# Mutating a nanobody against a Streptomyces sigma factor domain protein

The target was the RNA polymerase sigma factor 70 region 4 type 2 domain-containing protein from Streptomyces.

Target sequence: MKRTRHGSELAAEPEPGLPARFRLEYCAFRQLHHETYTDYALIRTGNWVRAVHCVEDVFEQLCDTWQSVLQGAPAAQAWEMLSERVRCHSGCSAGHAWPLHCLLEDRQADVVLLRRRLRLSVDETAALMGVPDYTVRSLLRSADRALRALPSCVAPLFTDALFTHDAPGAHGAGTAHWPR

Starting nanobody, numbered sequentially along the chain: EVQLLESGGGLVQPGGSLRLSCAASGFTISDSYLSWVRQAPGKGPEWVSGIKVRIGVIYYADSVQGRFTISRDNSKNTLYLQMNSLRAEDTAVYYCARMNPGNATRDVDLDSLESRGQGTLVTVSS

Structure prediction before any mutation:
Amino acid sequence: MKRTRHGSELAAEPEPGLPARFRLEYCAFRQLHHETYTDYALIRTGNWVRAVHCVEDVFEQLCDTWQSVLQGAPAAQAWEMLSERVRCHSGCSAGHAWPLHCLLEDRQADVVLLRRRLRLSVDETAALMGVPDYTVRSLLRSADRALRALPSCVAPLFTDALFTHDAPGAHGAGTAHWPR
Amino acid sequence: EVQLLESGGGLVQPGGSLRLSCAASGFTISDSYLSWVRQAPGKGPEWVSGIKVRIGVIYYADSVQGRFTISRDNSKNTLYLQMNSLRAEDTAVYYCARMNPGNATRDVDLDSLESRGQGTLVTVSS
Repeated sequence: MKRTRHGSELAAEPEPGLPARFRLEYCAFRQLHHETYTDYALIRTGNWVRAVHCVEDVFEQLCDTWQSVLQGAPAAQAWEMLSERVRCHSGCSAGHAWPLHCLLEDRQADVVLLRRRLRLSVDETAALMGVPDYTVRSLLRSADRALRALPSCVAPLFTDALFTHDAPGAHGAGTAHWPR
Repeated sequence: EVQLLESGGGLVQPGGSLRLSCAASGFTISDSYLSWVRQAPGKGPEWVSGIKVRIGVIYYADSVQGRFTISRDNSKNTLYLQMNSLRAEDTAVYYCARMNPGNATRDVDLDSLESRGQGTLVTVSS
């Protein structure tokens, strides 16, 4: 999170009833992950208001349970919360901008989204999902196998989704290319 | 210092088209999270479309999907909204807004947006 405005309150919220040290850790966790959680939710839901609500619901739940969450695996727990909320607000209708969660197992589709659509590194993806680097690499390999096993008639659905960039026609400039 | 100036609104018949422009100054749109938000008379604000240019993420509200197209021109530091197949329900004041992802989750309240312009009125009427 960057401060670009004078005196503006950033998105960090005070947590009632938590010791000051735990509030600092919560605020740091929010600052670290909030932007990317929002980007992920935006791609999954296709709707800014819905995506924002999903992400804020996650941070509200984390705030309410932060002491317990901090004793375990905060990134993994938060990712699971986000995945569940986003799933409830995502559909698999024809013409959906991101179809891979309808074609792949959720964790496979997640690593493809984070690595290829959001262009996160393996390390960044692993940190966000709360898993080891080798798990991310394994999921990418299994995602590649699953995509290659799909009928050829569905290939255009995910090729367009993976290579839609900011220029009109950019989606034709790159073919889906998975790390092996 | 940060300014957004919308233009291109007007009166159009149902089925018609308009192109809205948003000229930005005081920041670079290519590194920004930008949206079009609209407010119909007597209703709350509604998010229409958004773009995070650096990562090529473009989104539309369900109500405009397939009819509206968001785009930008980095050399002119300008955001666009092409609106086709306009309906009476599209009548609203349209705002260009800069979103702060750290604050984006609070609301669609026009007063709480990081930055927005004065708006441009689109009226769809026969």

All structures and binding outcomes here were computed, not measured.

1. The first mutant carried R98G in the binder's CDR3. The predicted outcome was a loss of affinity. Glycine removed a long, positively charged side chain, but neither version had a reliable pose on the target, so no contact could explain the loss. The starting design remained the parent.

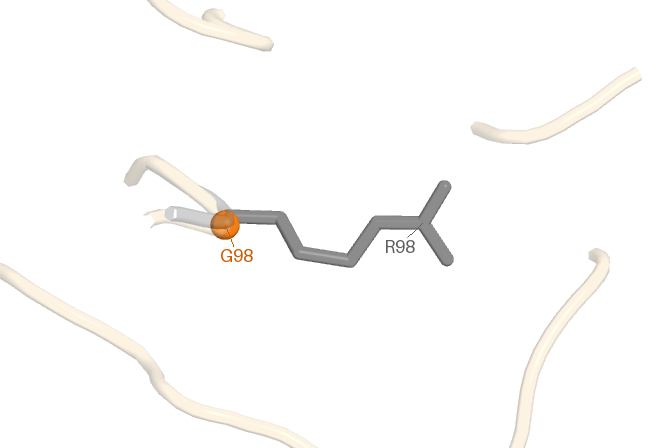
R98G, with the old binder overlaid on the new pose and no target residue near enough to draw; close-ups show old side chains in gray, new ones in orange and target residues in blue. Each close-up shows one of several predicted models, with close polar atoms joined by dashes; the text goes by what most predictions agree on, which may be fewer bonds.

2. After V53Y in CDR2 and R98Y in CDR3, predicted affinity was lower. Both mutations introduced large aromatic rings, and the second also removed a charge. The binder's placement stayed uncertain, and the pair was dropped.

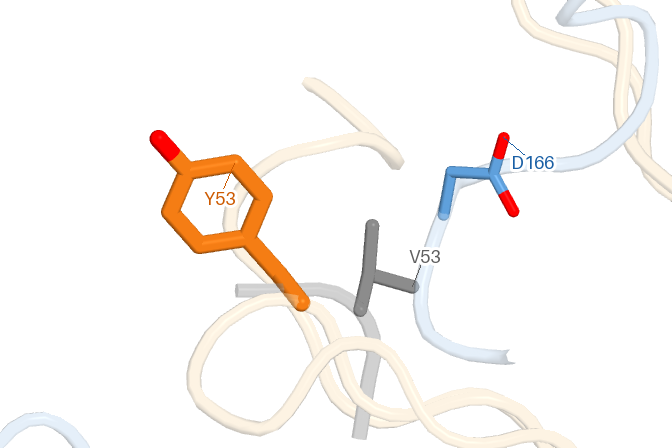
V53Y, with target D166.

3. Computed affinity after V57K in CDR2 and P101L in CDR3 was reduced. Lysine put a charge at a hydrophobic position, while leucine lifted proline's restraint on the backbone. Without a dependable pose, the cause remained unknown.

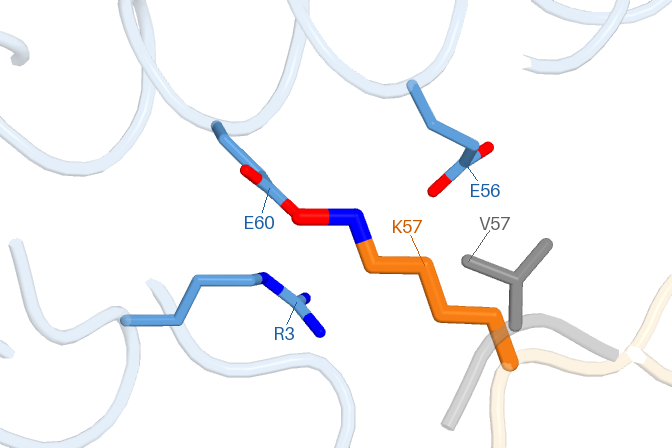
V57K, with target R3, E56 and E60 and the old binder overlaid on the new pose.

4. In the V53Y and R106D mutant, predicted recognition of the target was poorer than in the parent. The CDR2 tyrosine came this time with a charge reversal in CDR3, and no clear binding mode emerged. V53Y had now appeared in two losing pairs, though never alone.

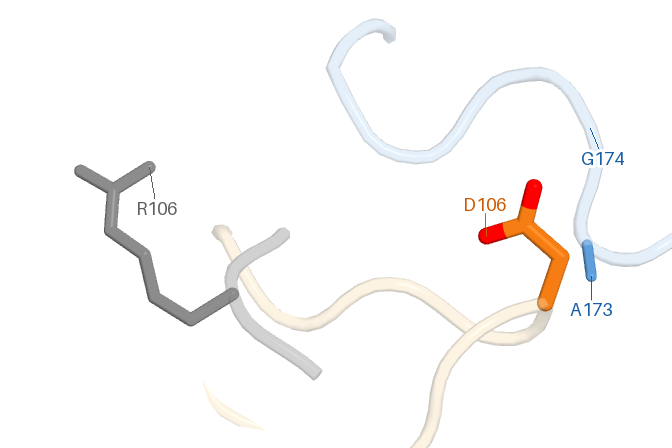
R106D, with target A173 and G174 and the old binder overlaid on the new pose.

5. Introducing R98Y and E114Q into CDR3 left predicted affinity about the same. The pair removed a positive and a negative charge, preserving the net charge. The pose was still unresolved, and the parent was retained.

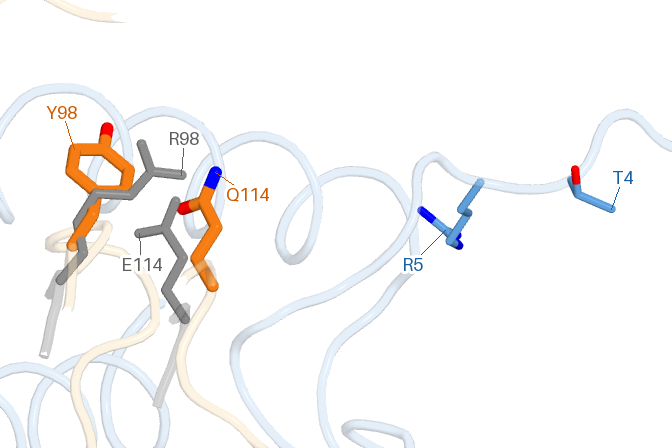
R98Y and E114Q, with target T4 and R5.

6. The modelled effect of R106N on binding was detrimental. Both an acid and a neutral amide had now replaced this CDR3 arginine in losing mutants, but there were no trustworthy contacts to show why.

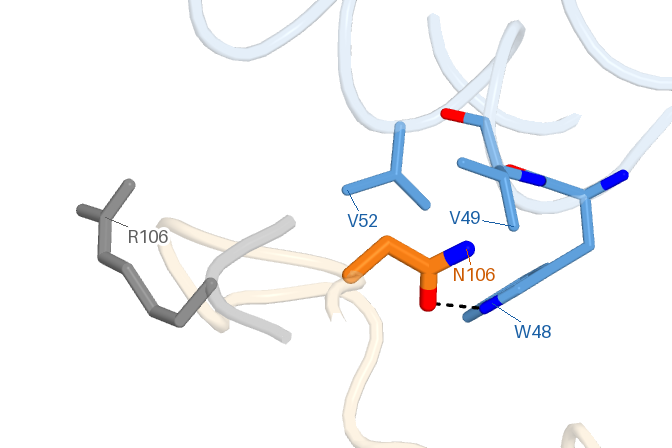
R106N, with target W48, V49 and V52 and the old binder overlaid on the new pose.

7. The next mutant combined R98E and N100P in CDR3. The predicted outcome was weaker binding. Glutamate reversed a charge and proline constrained the backbone; either might have hurt, and the placement remained too uncertain to interpret.

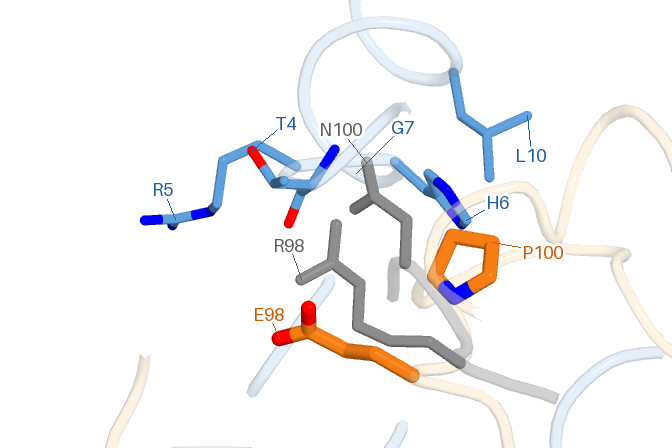
R98E and N100P, with target T4, R5, H6, G7 and L10.

8. After I55V and V57K in CDR2, expected affinity was lower. One hydrophobic side chain was shortened and another became charged, again without a credible pose. The starting design was still the parent.

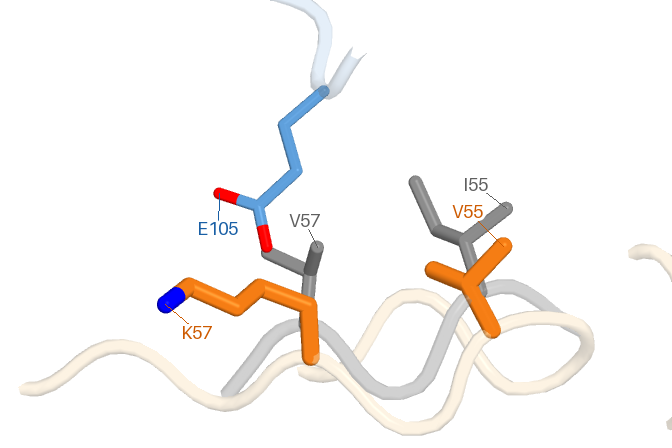
I55V and V57K, with target E105 and the old binder overlaid on the new pose.

9. Predicted affinity after G102E and D107A in CDR3 was greatly improved, and a well-defined pose appeared. Binder E102 rested against target H34, while binder A107 made no consistent contact. Replacing glycine may have steadied the loop, or removing aspartate may have relieved an unfavorable charge, but neither mutation was tested alone. This mutant became the parent.

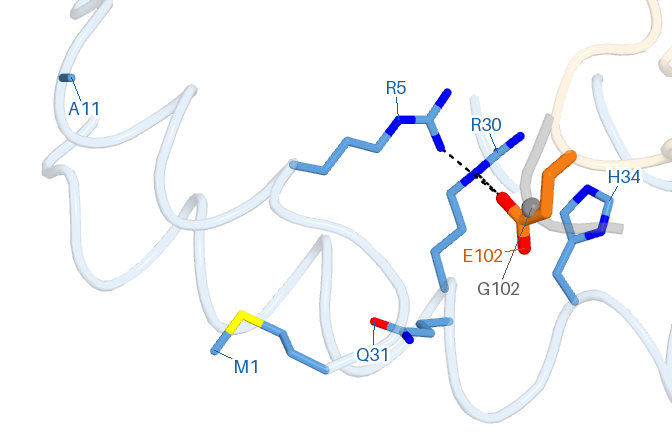
G102E, with target M1, R5, A11, R30, Q31 and H34.

10. In the M99F and E102W mutant, modelled recognition was far poorer than in the parent. In CDR3, M99 had lain against target W48 and E102 against target H34. With aromatic rings at both positions, the defined pose was lost, perhaps because rigid bulk could not fit where flexible chains had.

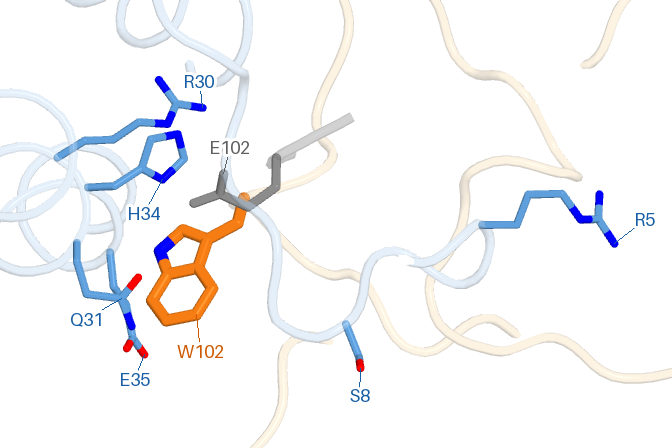
E102W, with target R5, S8, R30, Q31, H34 and E35.

11. Introducing Y33H into CDR1 and V53S into CDR2 increased predicted affinity. Binder Y33 had touched target E35, T38, L42 and W48 and hydrogen-bonded to D39; the smaller histidine kept only W48. Position 53 made no stable contact before or after. As the pose shifted, binder V57 reached target L42, while binder K52 lost its salt bridge to target E35, and binder Y59 and P101 left target G46 and T38, respectively. These changes, mostly losses, did not readily explain the gain. Both mutations were carried forward.

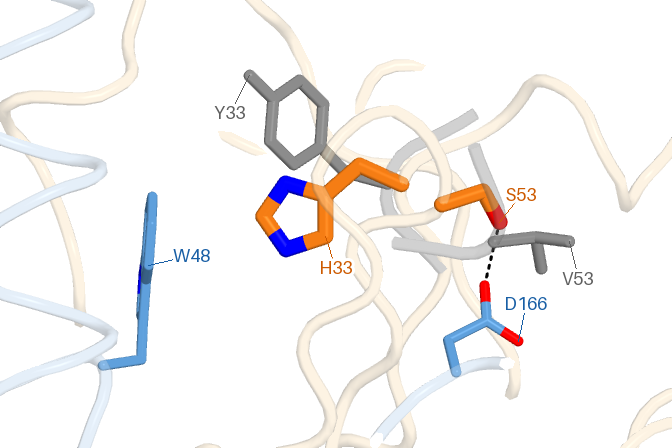
Y33H and V53S, with target W48 and D166 and the old binder overlaid on the new pose.

12. The computed effect of Y59M in CDR2 and M99Y in CDR3 on binding was strongly detrimental. Binder Y59 had packed against target L42 and W48, and binder M99 against the same tryptophan. Exchanging the ring and the flexible chain left no reliable pose. As in mutant 10, an aromatic residue at 99 may have crowded target W48, although a second mutation clouded each case.

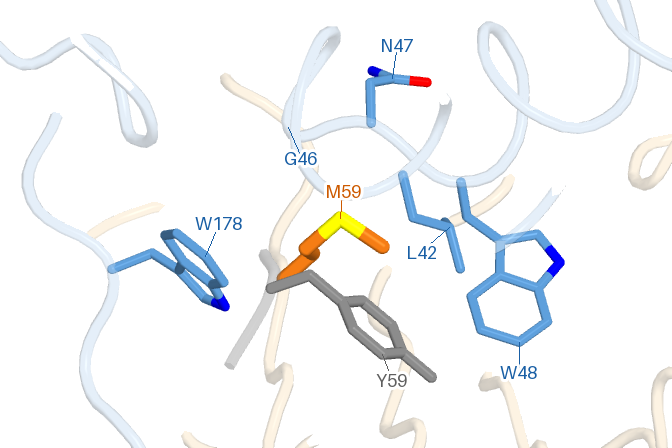
Y59M, with target L42, G46, N47, W48 and W178.

13. The next mutant carried I55L alone in CDR2. The predicted outcome was a large loss of affinity. Isoleucine had fitted against target D39 and L118 and made a backbone hydrogen bond with target R117; leucine only grazed them. The pose moved, costing binder R54 its salt bridges to target E35 and D39, and binder G56 its backbone hydrogen bond to target R117. Because the two side chains are isomers, the likely cause was shape: isoleucine branches nearer the backbone and may have held the loop in place.

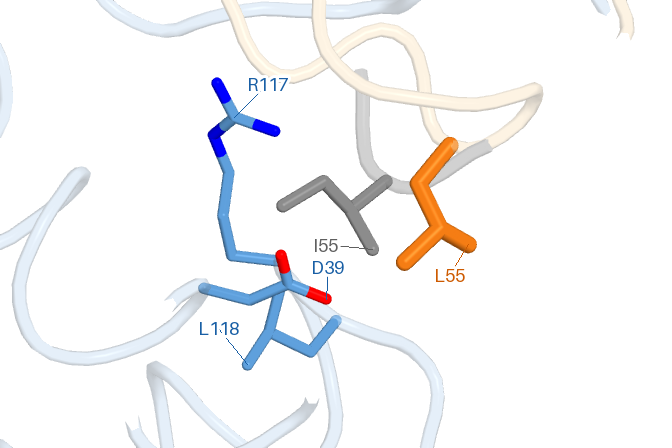
I55L, with target D39, R117 and L118.

14. After S53R and Y59L in CDR2, predicted affinity was much lower. Binder S53 had made no lasting contact, whereas Y59 had covered target L42 and W48. The mutant could not be placed with confidence. Together with mutant 12, this suggested that a nonaromatic hydrophobic chain was a poor substitute for Y59, though the bulky arginine might also have interfered.

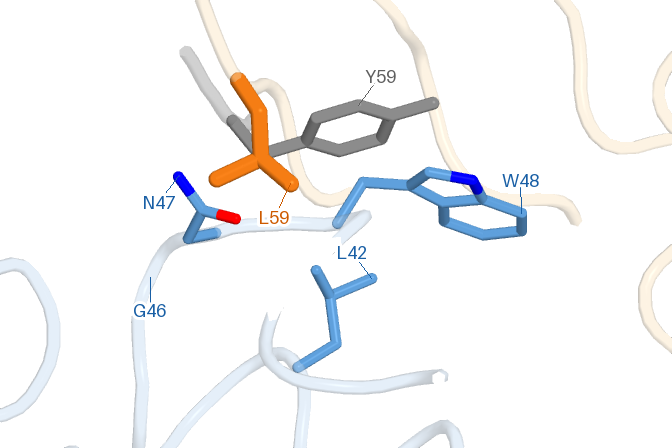
Y59L, with target L42, G46, N47 and W48.

15. Modelled affinity after A104V and A107Y in CDR3 was essentially unchanged. Binder A104 had only brushed target H34, W48 and V52, and valine packed against them. However, binder A107, which in this parent sat against target W48 and V52, lost those contacts as tyrosine. In the shifted pose, binder K52 regained its salt bridge to target E35, and binder V57 left target I43. Gains and losses plausibly cancelled, and the parent was kept.

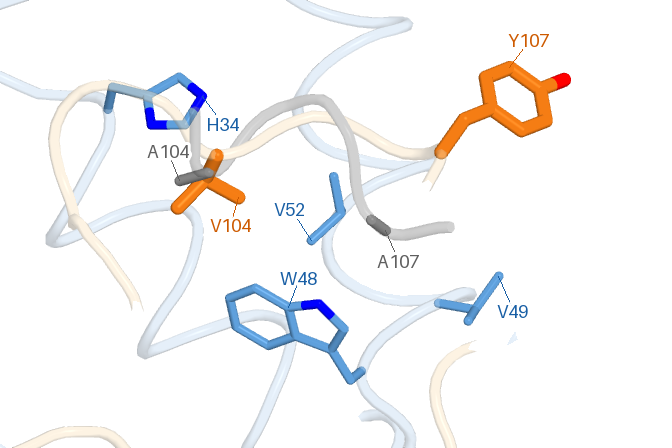
A104V and A107Y, with target H34, W48, V49 and V52.

16. In the R54Y and I55F mutant, predicted recognition was far poorer than in the parent. In CDR2, R54 had formed salt bridges with target E35 and D39, while I55 had engaged target D39, R117 and L118. No dependable pose remained. Tyrosine lacked the charge to pair with those acids, and phenylalanine, like leucine, may have been a poor shape for position 55.

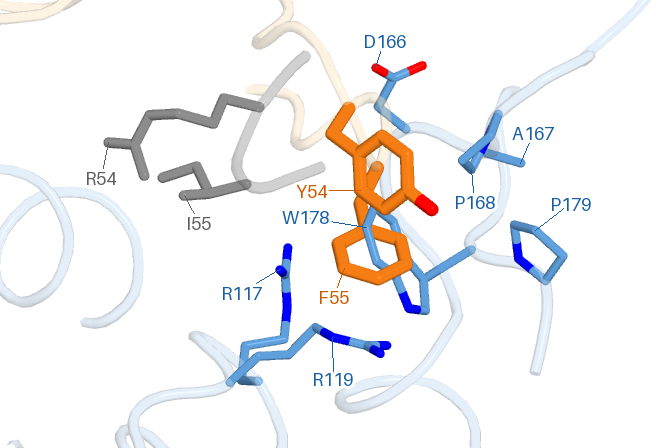
R54Y and I55F overlaid on the parent's pose, with target R117, R119, D166, A167, P168, W178 and P179.

17. Introducing V57F into CDR2 increased predicted affinity. Valine had contacted target L42 and I43; phenylalanine kept both and extended to target A97. The pose adjusted, and binder R54 gained packing against target E35. The larger ring probably covered the hydrophobic patch more fully, a reading consistent with the losses of both V57K pairs, although those lacked reliable poses. This mutation was kept.

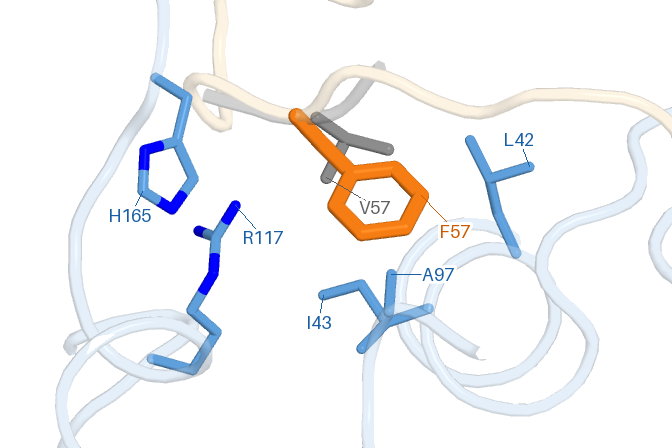
V57F, with target L42, I43, A97, R117 and H165.

Mutant 17 was the best design overall. It carried Y33H, V53S, V57F, G102E and D107A, had a confidently modelled interface, and was predicted to bind far better than the start.

Final sequence: EVQLLESGGGLVQPGGSLRLSCAASGFTISDSHLSWVRQAPGKGPEWVSGIKSRIGFIYYADSVQGRFTISRDNSKNTLYLQMNSLRAEDTAVYYCARMNPENATRAVDLDSLESRGQGTLVTVSS

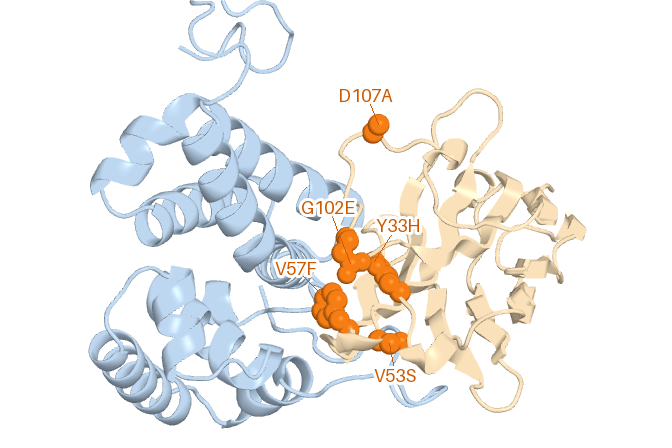
The final complex, with the target in pale blue, the binder in pale orange and side chains that differ from the start as orange spheres.

The predictions favored an interface built largely on the binder's CDR2. Positive side chains met the target's acidic helix, with binder K52 pairing with target D39 and binder R54 with target E35 and D39. Isoleucine at 55 fitted against target D39, I43 and L118, and binder G56 made backbone hydrogen bonds with target R117 and H165. Aromatic rings at 57 and 59 covered the hydrophobic surface formed by target L42, I43, W48 and A97.

Binder H33, W47 and M99 also gathered around target W48, while the binder's small, nonpolar A104 and V108 met target V52 and V49. Framework D62 and R72 added salt bridges to target R50 and D166. The predictions also favored E102 with A107, and H33 with S53, but these were established only as pairs.

The clearest change to avoid was leucine at 55, where even an isomer sharply reduced predicted affinity. With less certainty, because the mutations came in pairs, the predictions disfavored removing the charge at 54, removing the ring at 59, and adding aromatic bulk at 55, 99 or 102.